Target, a hydrogenase maturation protease from Desulfovermiculus: MSRLMVLGLGNIVHQDKGLGIYAVRDLYREQWPQEVCFVDRGMLADIPLRLDGVHGLLVLDAWQAGFLPGSMARMSMDQVQARPELVPEPLFWRGLALADVLGQNVRVVFLGLEAESTACDLRLSPSVQAAYPRFLQVVREEIYTMHNDFVAARSEETVWD

Starting design, a helical minibinder of 81 residues: NKLERKLRKKSLKRLLKNLDEIESLLKKKGDEDPEAIDSFIKRVKAIRKEIKKALNSPEDDEEAFNEIVDAFWSLVEKIIQ

Co-folded model of the target and the binder:
């Protein structure tokens, strides 16, 4: 079965680096098309990412890209590959490299907020916390966009209107 | 099955690491609300005990794993509220 994976990167014990994980855990409780699955990679960081049967990958993270803290960015694979230090996750990259070698044709989108703080604490920083509700809304919209694009591209049949 | 069991064991080891960091964080905050902090540290120790029990068990128990993960997140949510 083909899947749209929503992947939360990071580490909740370092403030804003918990963003992707908190987002996945808040979103998976909502109602989604059956193909949509949510993965908290914080517990799986020591395992190479596996993308078997995945057609789309939406990556949620916080990064230190030099933007205004709490600002949101949507990035393509090409944009993140130009600055791979934004995602310092070797086993994530290894999984993507393997998928590419295997010809899996995974569409990858990154959504995230610029980190204000990655200190040892559980709570999101004030600027990231303030942006969090809007971040979740943009993530919801991106999930449906990626889902609808896949359904449209996959259609093999023409149905009379 | 064997892959899912391997993933659960690695996840439990990661949770132990996270619990160690959370305990260290709580000890640094010990004078803010001593009774709440002490309660949270007791819950950390209880969860750690359940993880070690699961890791040492020759049997793989998905329900026990799910209960441990639920307890971990219940603790995190109470700490950050």
């Amino acid at each position: 079965m083909s899947r749209l994976m929503v992947l939360g990167l990071g580490n909740i014990v370092h403030q804003d680096k918990g963003l992707g994980i908190y987002a996945v855990r808040d979103l998976y409780r909502e109602q989604w098309p059956q193909e949509v699955c949510f993965v908290d990679r914080g517990m799986l960081a020591d395992i190479p990412l596996r993308l078997d049967g995945v057609h789309g990958l939406l990556v949620l993270d916080a990064w230190q890209a030099g933007f205004l803290p709490g600002s949101m960015a949507r990035m393509s694979m090409d944009q993140v590959q130009a600055r791979p230090e934004l995602v310092p996750e070797p086993l994530f990259w290894r999984g993507l490299a393997l998928a590419d070698v295997l010809g899996q044709n995974v569409r990858v989108v990154f959504l995230g907020l610029e980190a204000e703080s990655t200190a040892c604490d559980l709570r999101l920083s004030p600027s990231v916390q303030a942006a969090y509700p809007r971040f979740l809304q943009v993530v919801r919209e991106e999930i449906y966009t990626m889902h609808n694009d896949f359904v449209a591209a996959r259609s093999e049949e023409t149905v009379w209107d | 099955n064997k892959l899912e069991r391997k993933l659960r064991k690695k996840s439990l080891k990661r949770l132990l690491k996270n619990l160690d960091e959370i305990e260290s964080l709580l000890k640094k905050k010990g004078d803010e609300d001593p009774e709440a902090i002490d309660s949270f540290i007791k819950r950390v120790k209880a969860i750690r005990k359940e993880i070690k029990k699961a890791l040492n068990s020759p049997e793989d128990d998905e329900e026990a794993f799910n209960e441990i993960v639920d307890a971990f997140w219940s603790l995190v949510e109470k700490i950050i509220q």

The site consists mostly of target loops: one carries Ile12 and Val13, another Met43, Asp46 and Ile47, and a third Cys120 through Arg123. Beside them, a target helix presents Ile21, Tyr22 and Arg25. The binder meets this surface with its first helix, home to the changes at positions 3 to 25, and its third, home to those at 72 to 80.

All structures and outcomes here are computed predictions, and none comes from an experiment. Each trial makes changes to the template, meaning the best design so far, and is compared with it.

## Trial 1

Q: In the binder, Arg14 rests against target Met43 and Glu21 against target Val13. What does p.Arg14Phe + p.Glu21Trp do?

A: The pair is predicted to be very harmful and is dropped. Phe14 touches target Gly42 and Met43, and Trp21 spreads over target Val13, His14 and Cys120, while binder Ile22 loses Val13. Bulky rings may crowd these loops, so touching more residues need not mean a better fit.

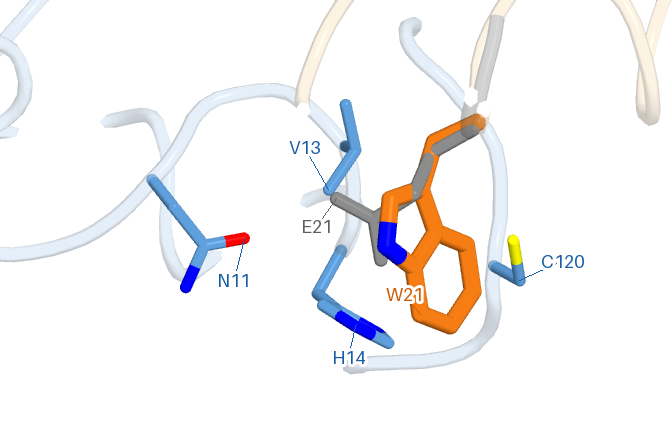
The p.Glu21Trp change near target Val13, His14 and Cys120, with the old side chain gray, the new one orange and target residues blue. Each close-up shows one of several predicted models, with close polar atoms joined by dashes; the description keeps to bonds found in a majority of the models.

## Trial 2

Q: Binder Leu7 touches target Ile47, and binder Ile80 lies against target Tyr22 and Arg123, with a backbone hydrogen bond to the latter. How does p.Leu7Phe + p.Ile80Pro fare?

A: It is predicted to be harmful, so the template stands. Phe7 reaches target Leu44, Ala45 and Ile47, but Pro80 only grazes Arg123, and binder Ser11 loses its hydrogen bond to target Met43. Proline fits poorly in helices and may disturb this end of the interface.

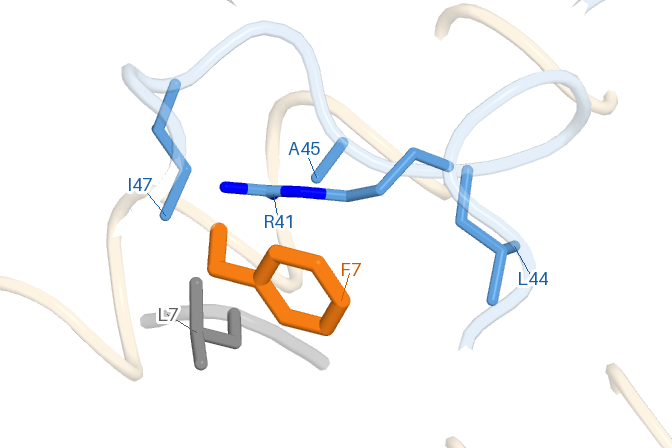
The p.Leu7Phe change beside target Leu44, Ala45 and Ile47.

## Trial 3

Q: Binder Leu7 contacts target Ile47, Ser11 hydrogen-bonds to the backbone of target Met43, and Ser74 has no steady partner. What comes of p.Leu7Ile + p.Ser11Ala + p.Ser74Asp?

A: The set is predicted to be helpful and becomes the template. Ile7 keeps Ile47, Ala11 nestles against Met43 without the hydrogen bond, and Asp74 remains off the interface. Binder Leu25 also gains target Cys120. Alanine favors helices and may suit the greasy methionine, though no change can be credited separately.

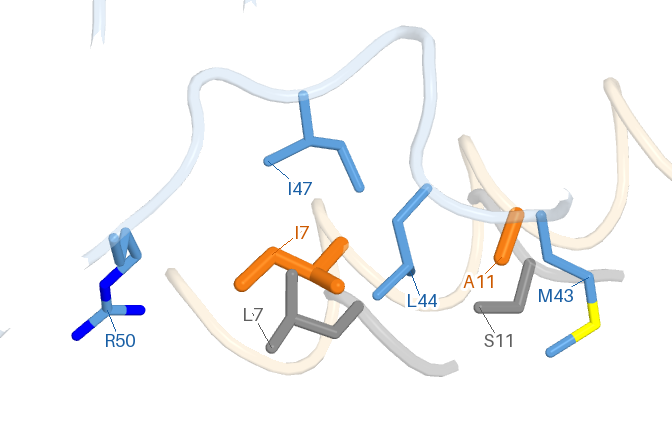
The p.Ser11Ala and p.Leu7Ile changes near target Met43 and Ile47.

## Trial 4

Q: Binder Arg14 now forms a salt bridge with target Asp46 while touching Met43, and binder Glu21 touches target Val13 and hydrogen-bonds to His14. What about p.Arg14Asn + p.Glu21Lys?

A: These changes are predicted to be harmful and are discarded. Asn14 hydrogen-bonds to Asp46 and the Met43 backbone, and Lys21 keeps both partners. The salt bridge goes, as does binder Ile22's contact with Val13, but the contacts do not settle the cause.

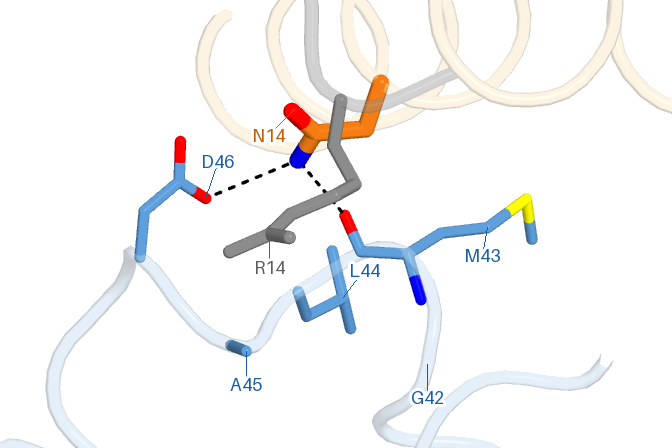
The p.Arg14Asn change beside target Met43 and Asp46.

## Trial 5

Q: Binder Glu21 meets target Val13 and His14, and binder Phe72 sits on target Ile12. Where does p.Glu21Arg + p.Phe72Trp lead?

A: To about the same place: it is predicted to be harmless, and the template stays. Arg21 keeps Val13 but loses the His14 hydrogen bond, and Trp72 still covers Ile12. Apparently that bond is dispensable, and position 72 has room for a larger ring.

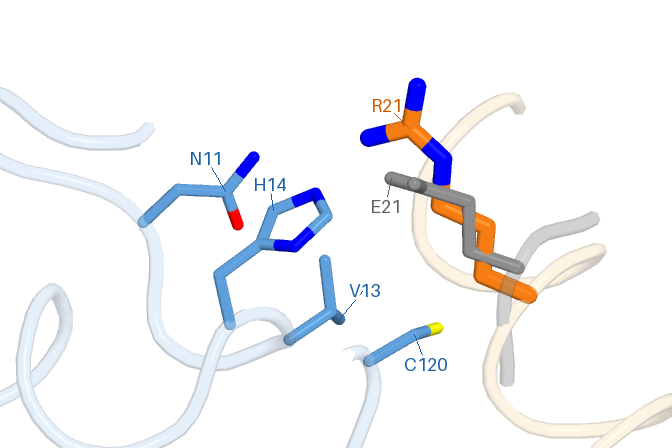
The p.Glu21Arg change near target Val13 and His14.

## Trial 6

Q: Binder Leu25 touches target Cys120 and Asp121, while binder Ile80 contacts target Tyr22, Leu122 and Arg123. What is the effect of p.Leu25Ile + p.Ile80Arg?

A: Predicted to be helpful, both changes enter the template. Ile25 keeps the same neighbors. Arg80 retains the old contacts and adds hydrogen bonds to Tyr22 and the Leu122 backbone. Arginine's long stem can lie along a surface while its tip donates hydrogen bonds, which plausibly explains the gain.

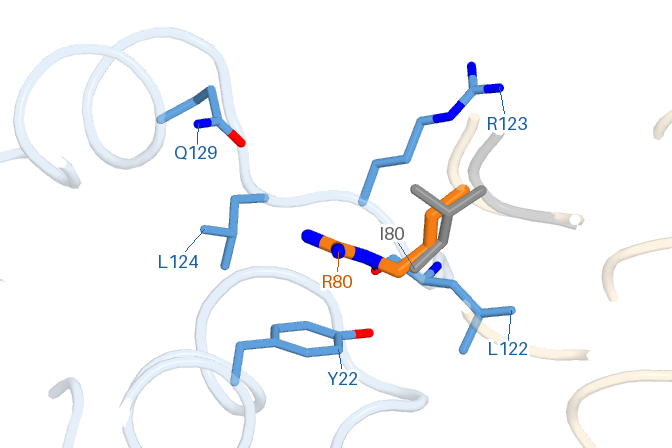
The p.Ile80Arg change among target Tyr22, Leu122 and Arg123.

## Trial 7

Q: Binder Arg14 engages target Met43 and Asp46, Ile22 touches target Leu122, and Ile25 touches target Cys120 and Asp121. How does p.Arg14Trp + p.Ile22Phe + p.Ile25Leu compare?

A: The combination is predicted to be very harmful and is set aside. Trp14 trades the salt bridge for contact with target Asn11 and a hydrogen bond to the Gly42 backbone. Phe22 adds target Val13, which binder Glu21 loses, and Leu25 keeps only Cys120. As in trial 1, aromatic bulk may shift the first helix.

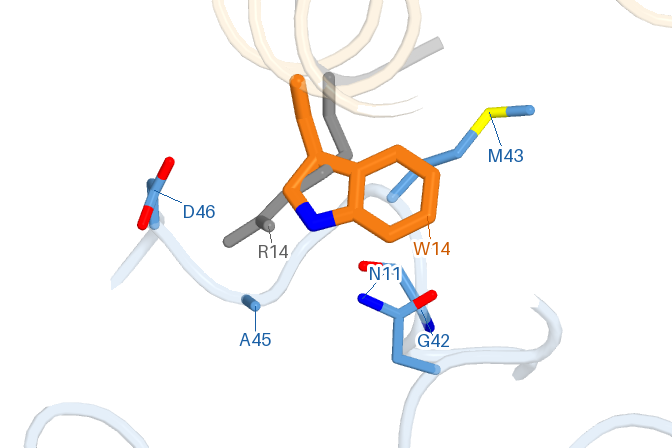
The p.Arg14Trp change near target Asn11, Gly42, Met43 and Asp46.

## Trial 8

Q: Binder Lys10 touches target Ile47 and hydrogen-bonds to the Asp46 backbone, Arg14 pairs with target Asp46, and Asn18 touches target Val13. What follows from p.Lys10Val + p.Arg14Asn + p.Asn18Leu?

A: Little moves; the set is predicted to be harmless but is not adopted. Val10 keeps only Ile47, Leu18 keeps Val13, and Asn14 hydrogen-bonds to Asp46 and the target Met43 backbone. The salt bridge thus seems replaceable, and Asn14 alone may not explain trial 4.

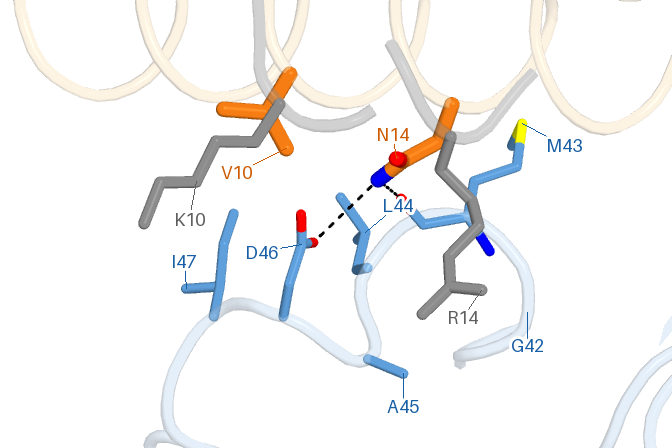
The p.Arg14Asn and p.Lys10Val changes beside target Met43, Asp46 and Ile47.

## Trial 9

Q: Binder Ile22 leans on target Leu122, and the terminal Gln81 makes a backbone hydrogen bond to target Arg123. What does p.Ile22Leu + p.Gln81Pro bring?

A: The pair is predicted to be harmful and goes no further. Leu22 still meets Leu122, and Pro81 touches Arg123 without the hydrogen bond. Binder Ile79 loses its own backbone bond to Arg123 too, suggesting that proline distorts the chain's end, although Leu22 could contribute.

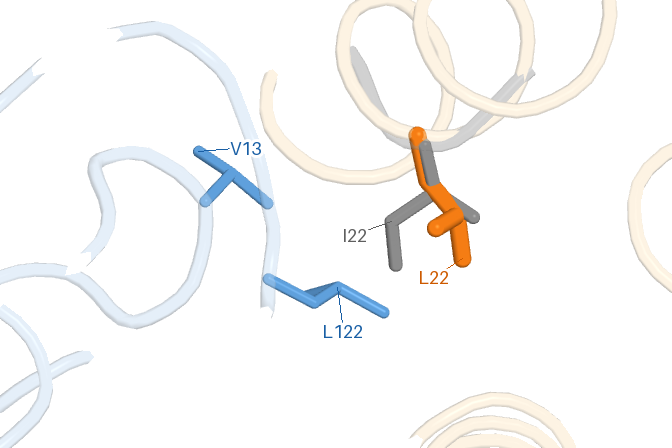
The p.Ile22Leu change near target Val13 and Leu122.

## Trial 10

Q: Binder Leu3 grazes target Arg50, Glu21 touches target Val13, and Ile25 touches target Cys120 and Asp121. What happens with p.Leu3Lys + p.Glu21Asn + p.Ile25Leu?

A: The template is unchanged, as the set is predicted to be harmless. Lys3 brings a like charge near Arg50, Asn21 keeps Val13, and Leu25 adds target Leu122. Repulsion at the interface's edge is probably softened by water.

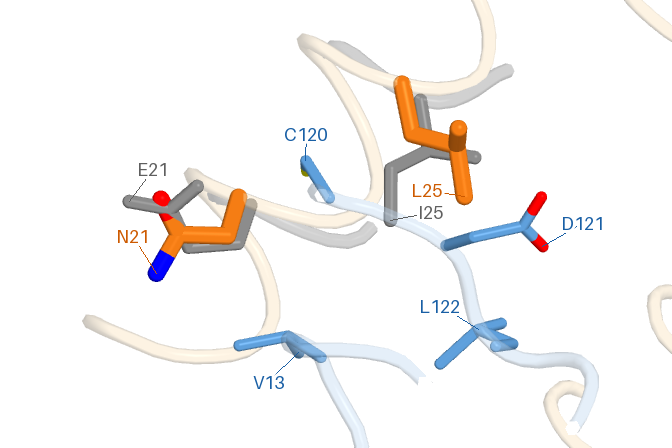
The p.Ile25Leu and p.Glu21Asn changes beside target Val13, Cys120, Asp121 and Leu122.

## Trial 11

Q: Binder Glu21 touches target Val13, Ile22 touches target Leu122, and Trp73 spans target Ile12, Ile21, Tyr22 and Arg25. How does p.Glu21Leu + p.Ile22Tyr + p.Trp73Ile turn out?

A: It is predicted to be very harmful and is rejected. The binder has no reliable modelled placement, so new contacts cannot be read. Isoleucine probably cannot cover the patch that tryptophan does, but either other change may share the blame.

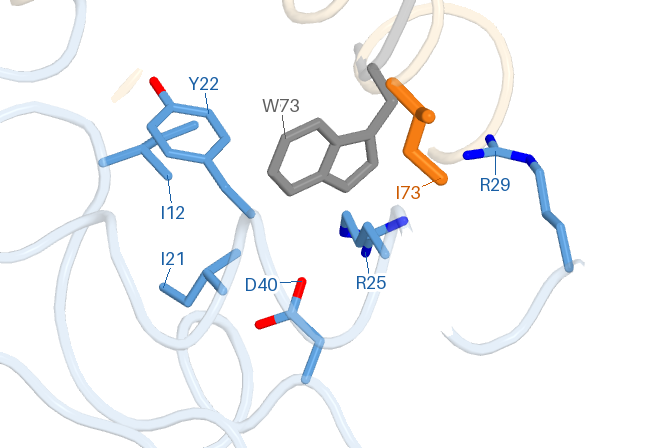
The p.Trp73Ile change near target Ile12, Ile21, Tyr22 and Arg25.

## Trial 12

Q: Binder Lys10 contacts target Ile47 and the Asp46 backbone, and binder Phe72 rests on target Ile12. What does p.Lys10Ser + p.Phe72Tyr do?

A: Neither a gain nor a loss, it is predicted to be harmless and is not kept. Ser10 touches Ile47 without the hydrogen bond to Asp46, and Tyr72 stays on Ile12. That bond again looks optional, and any of the tested aromatic rings seems to serve at 72.

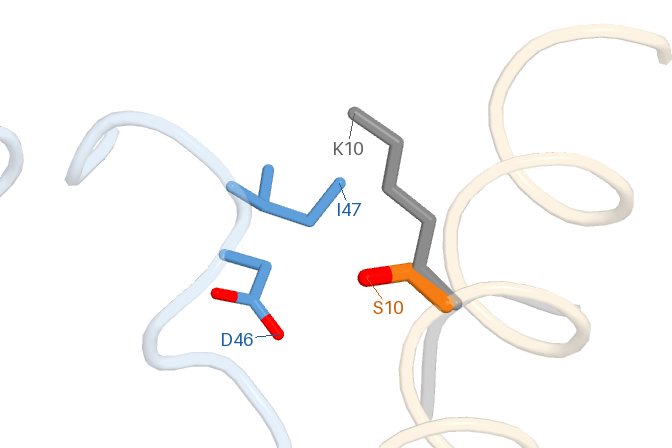
The p.Lys10Ser change beside target Asp46 and Ile47.

## Trial 13

Q: Binder Lys10 and Arg14 both bond to target Asp46, and binder Asn18 touches target Val13. What about p.Lys10His + p.Arg14Glu + p.Asn18Val?

A: These changes are predicted to be very harmful, leaving the template in place. No trustworthy arrangement of the complex emerges. Glu14 would put a negative charge near Asp46, and repulsion is a plausible cause, though untested alone.

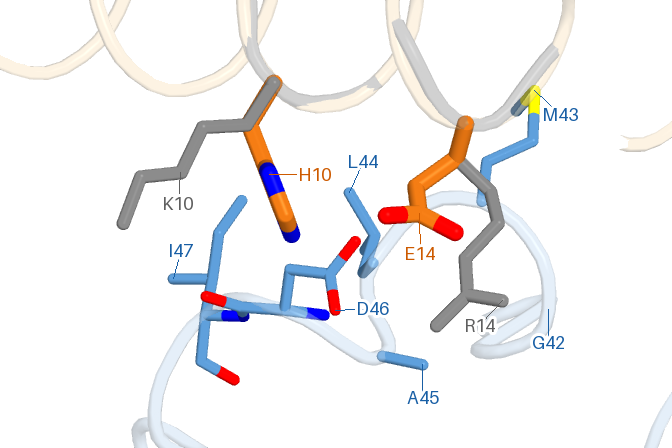
The p.Arg14Glu and p.Lys10His changes, laid onto the template's pose near target Met43, Asp46 and Ile47.

## Trial 14

Q: Binder Arg14 contacts target Met43 and Asp46, while binder Trp73 covers target Ile12, Ile21, Tyr22 and Arg25. How does p.Arg14Tyr + p.Trp73Gln fare?

A: Predicted to be very harmful, the pair is dropped. Tyr14 touches Met43 and hydrogen-bonds to the target Gly42 backbone, but loses Asp46. Gln73 retains only Arg25, and binder Arg80 and Gln81 lose hydrogen bonds to target Tyr22 and Arg123, respectively. Uncovering the hydrophobic patch may loosen the third helix, and a ring at 14 is again suspect.

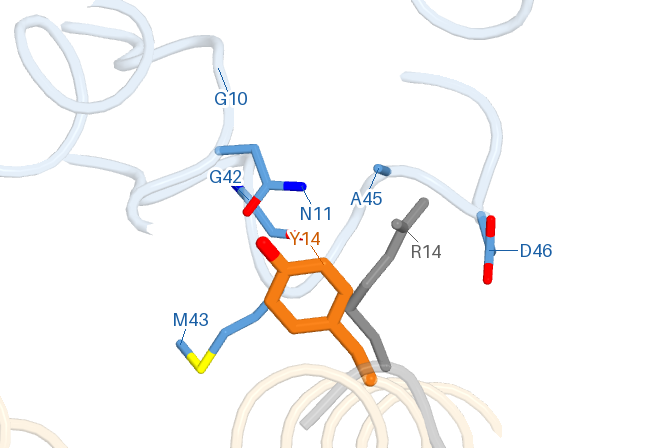
The p.Arg14Tyr change near target Gly42, Met43 and Asp46.

## Trial 15

Q: Binder Trp73 and Val76 share target Ile12, and binder Arg80 hydrogen-bonds to target Tyr22 and the Leu122 backbone. What comes of p.Trp73Tyr + p.Val76Ala + p.Arg80Tyr?

A: The set is predicted to be very harmful and is not retained. Tyr73 gains target Asp40 and Met43 but loses Tyr22, and Ala76 hardly reaches Ile12. Tyr80 swaps arginine's side-chain hydrogen bonds for one to target Gln129. The new polar contacts likely cannot make up for poorer cover of Ile12 and Tyr22.

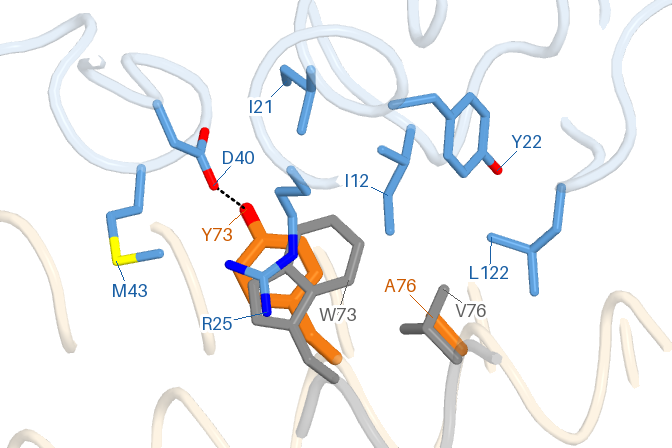
The p.Trp73Tyr and p.Val76Ala changes near target Ile12, Tyr22, Asp40 and Leu122.

## Trial 16

Q: Binder Glu21 touches target Val13, and the backbone of binder Gln81 bonds to target Arg123. What is the effect of p.Glu21Asp + p.Gln81Asn?

A: Shortening both side chains is predicted to be harmless, and the template remains. Asp21 keeps Val13, while Asn81 only brushes Arg123. This terminal bond appears expendable, so its loss alone probably does not explain trial 9.

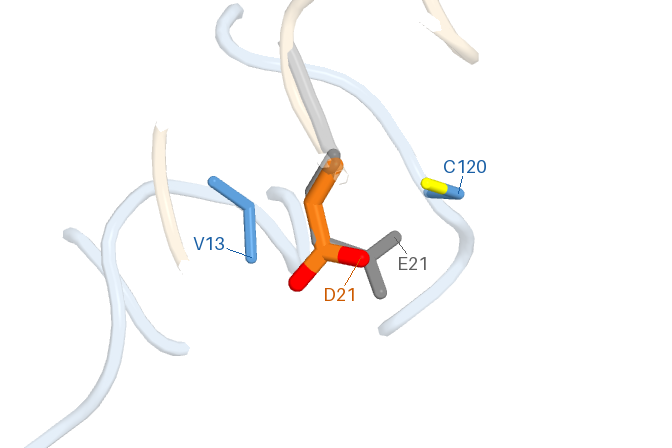
The p.Glu21Asp change beside target Val13 and Cys120.

## Trial 17

Q: Binder Leu16 has no steady target contact, and binder Ile25 touches target Cys120 and Asp121. Where does p.Leu16Met + p.Ile25Leu lead?

A: It is predicted to be harmless and does not replace the template. Met16 stays off the interface, and Leu25 adds target Leu122. Leucine and isoleucine look interchangeable here, which points to Arg80 as the likelier source of the gain in trial 6.

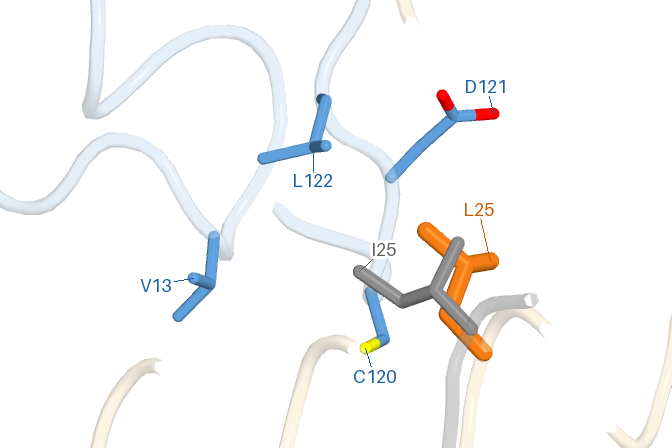
The p.Ile25Leu change near target Cys120, Asp121 and Leu122.

## The final design

The best design comes from trial 6 and carries p.Leu7Ile + p.Ser11Ala + p.Leu25Ile + p.Ser74Asp + p.Ile80Arg. It is predicted to be far better than the start, with a confidently modelled interface.

Its sequence: NKLERKIRKKALKRLLKNLDEIESILKKKGDEDPEAIDSFIKRVKAIRKEIKKALNSPEDDEEAFNEIVDAFWDLVEKIRQ

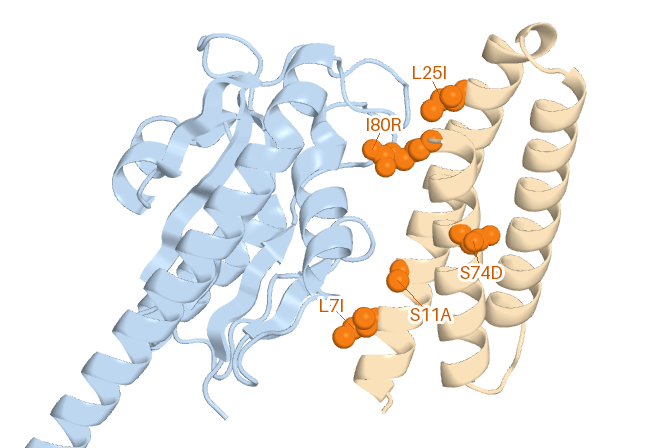
The whole final complex, with the target pale blue, the binder pale orange and side chains that differ from the start as orange spheres.

## What this target wants

On the binder's third helix, the predictions favor Trp73 across target Ile12, Ile21, Tyr22 and Arg25, supported by Val76 and an aromatic residue at 72. They favor Arg80 for its hydrogen bonds to target Tyr22 and Leu122, with the backbone at 79 and 80 free to bond to target Arg123.

On the first helix, they favor nonpolar side chains: Ile7 against target Ile47, Ala11 and Leu15 against target Met43, Ile22 against target Leu122, and isoleucine or leucine at 25. Position 14 suits arginine, or sometimes asparagine, able to bond to target Asp46. Position 10 tolerates valine or serine, and 21 accepts several polar residues.

The predictions disfavor designs with a ring or a negative charge at 14, a ring at 22, a replacement for Trp73, or proline at 80 or 81. Each of these appears only alongside other changes, so the individual warnings remain inferences.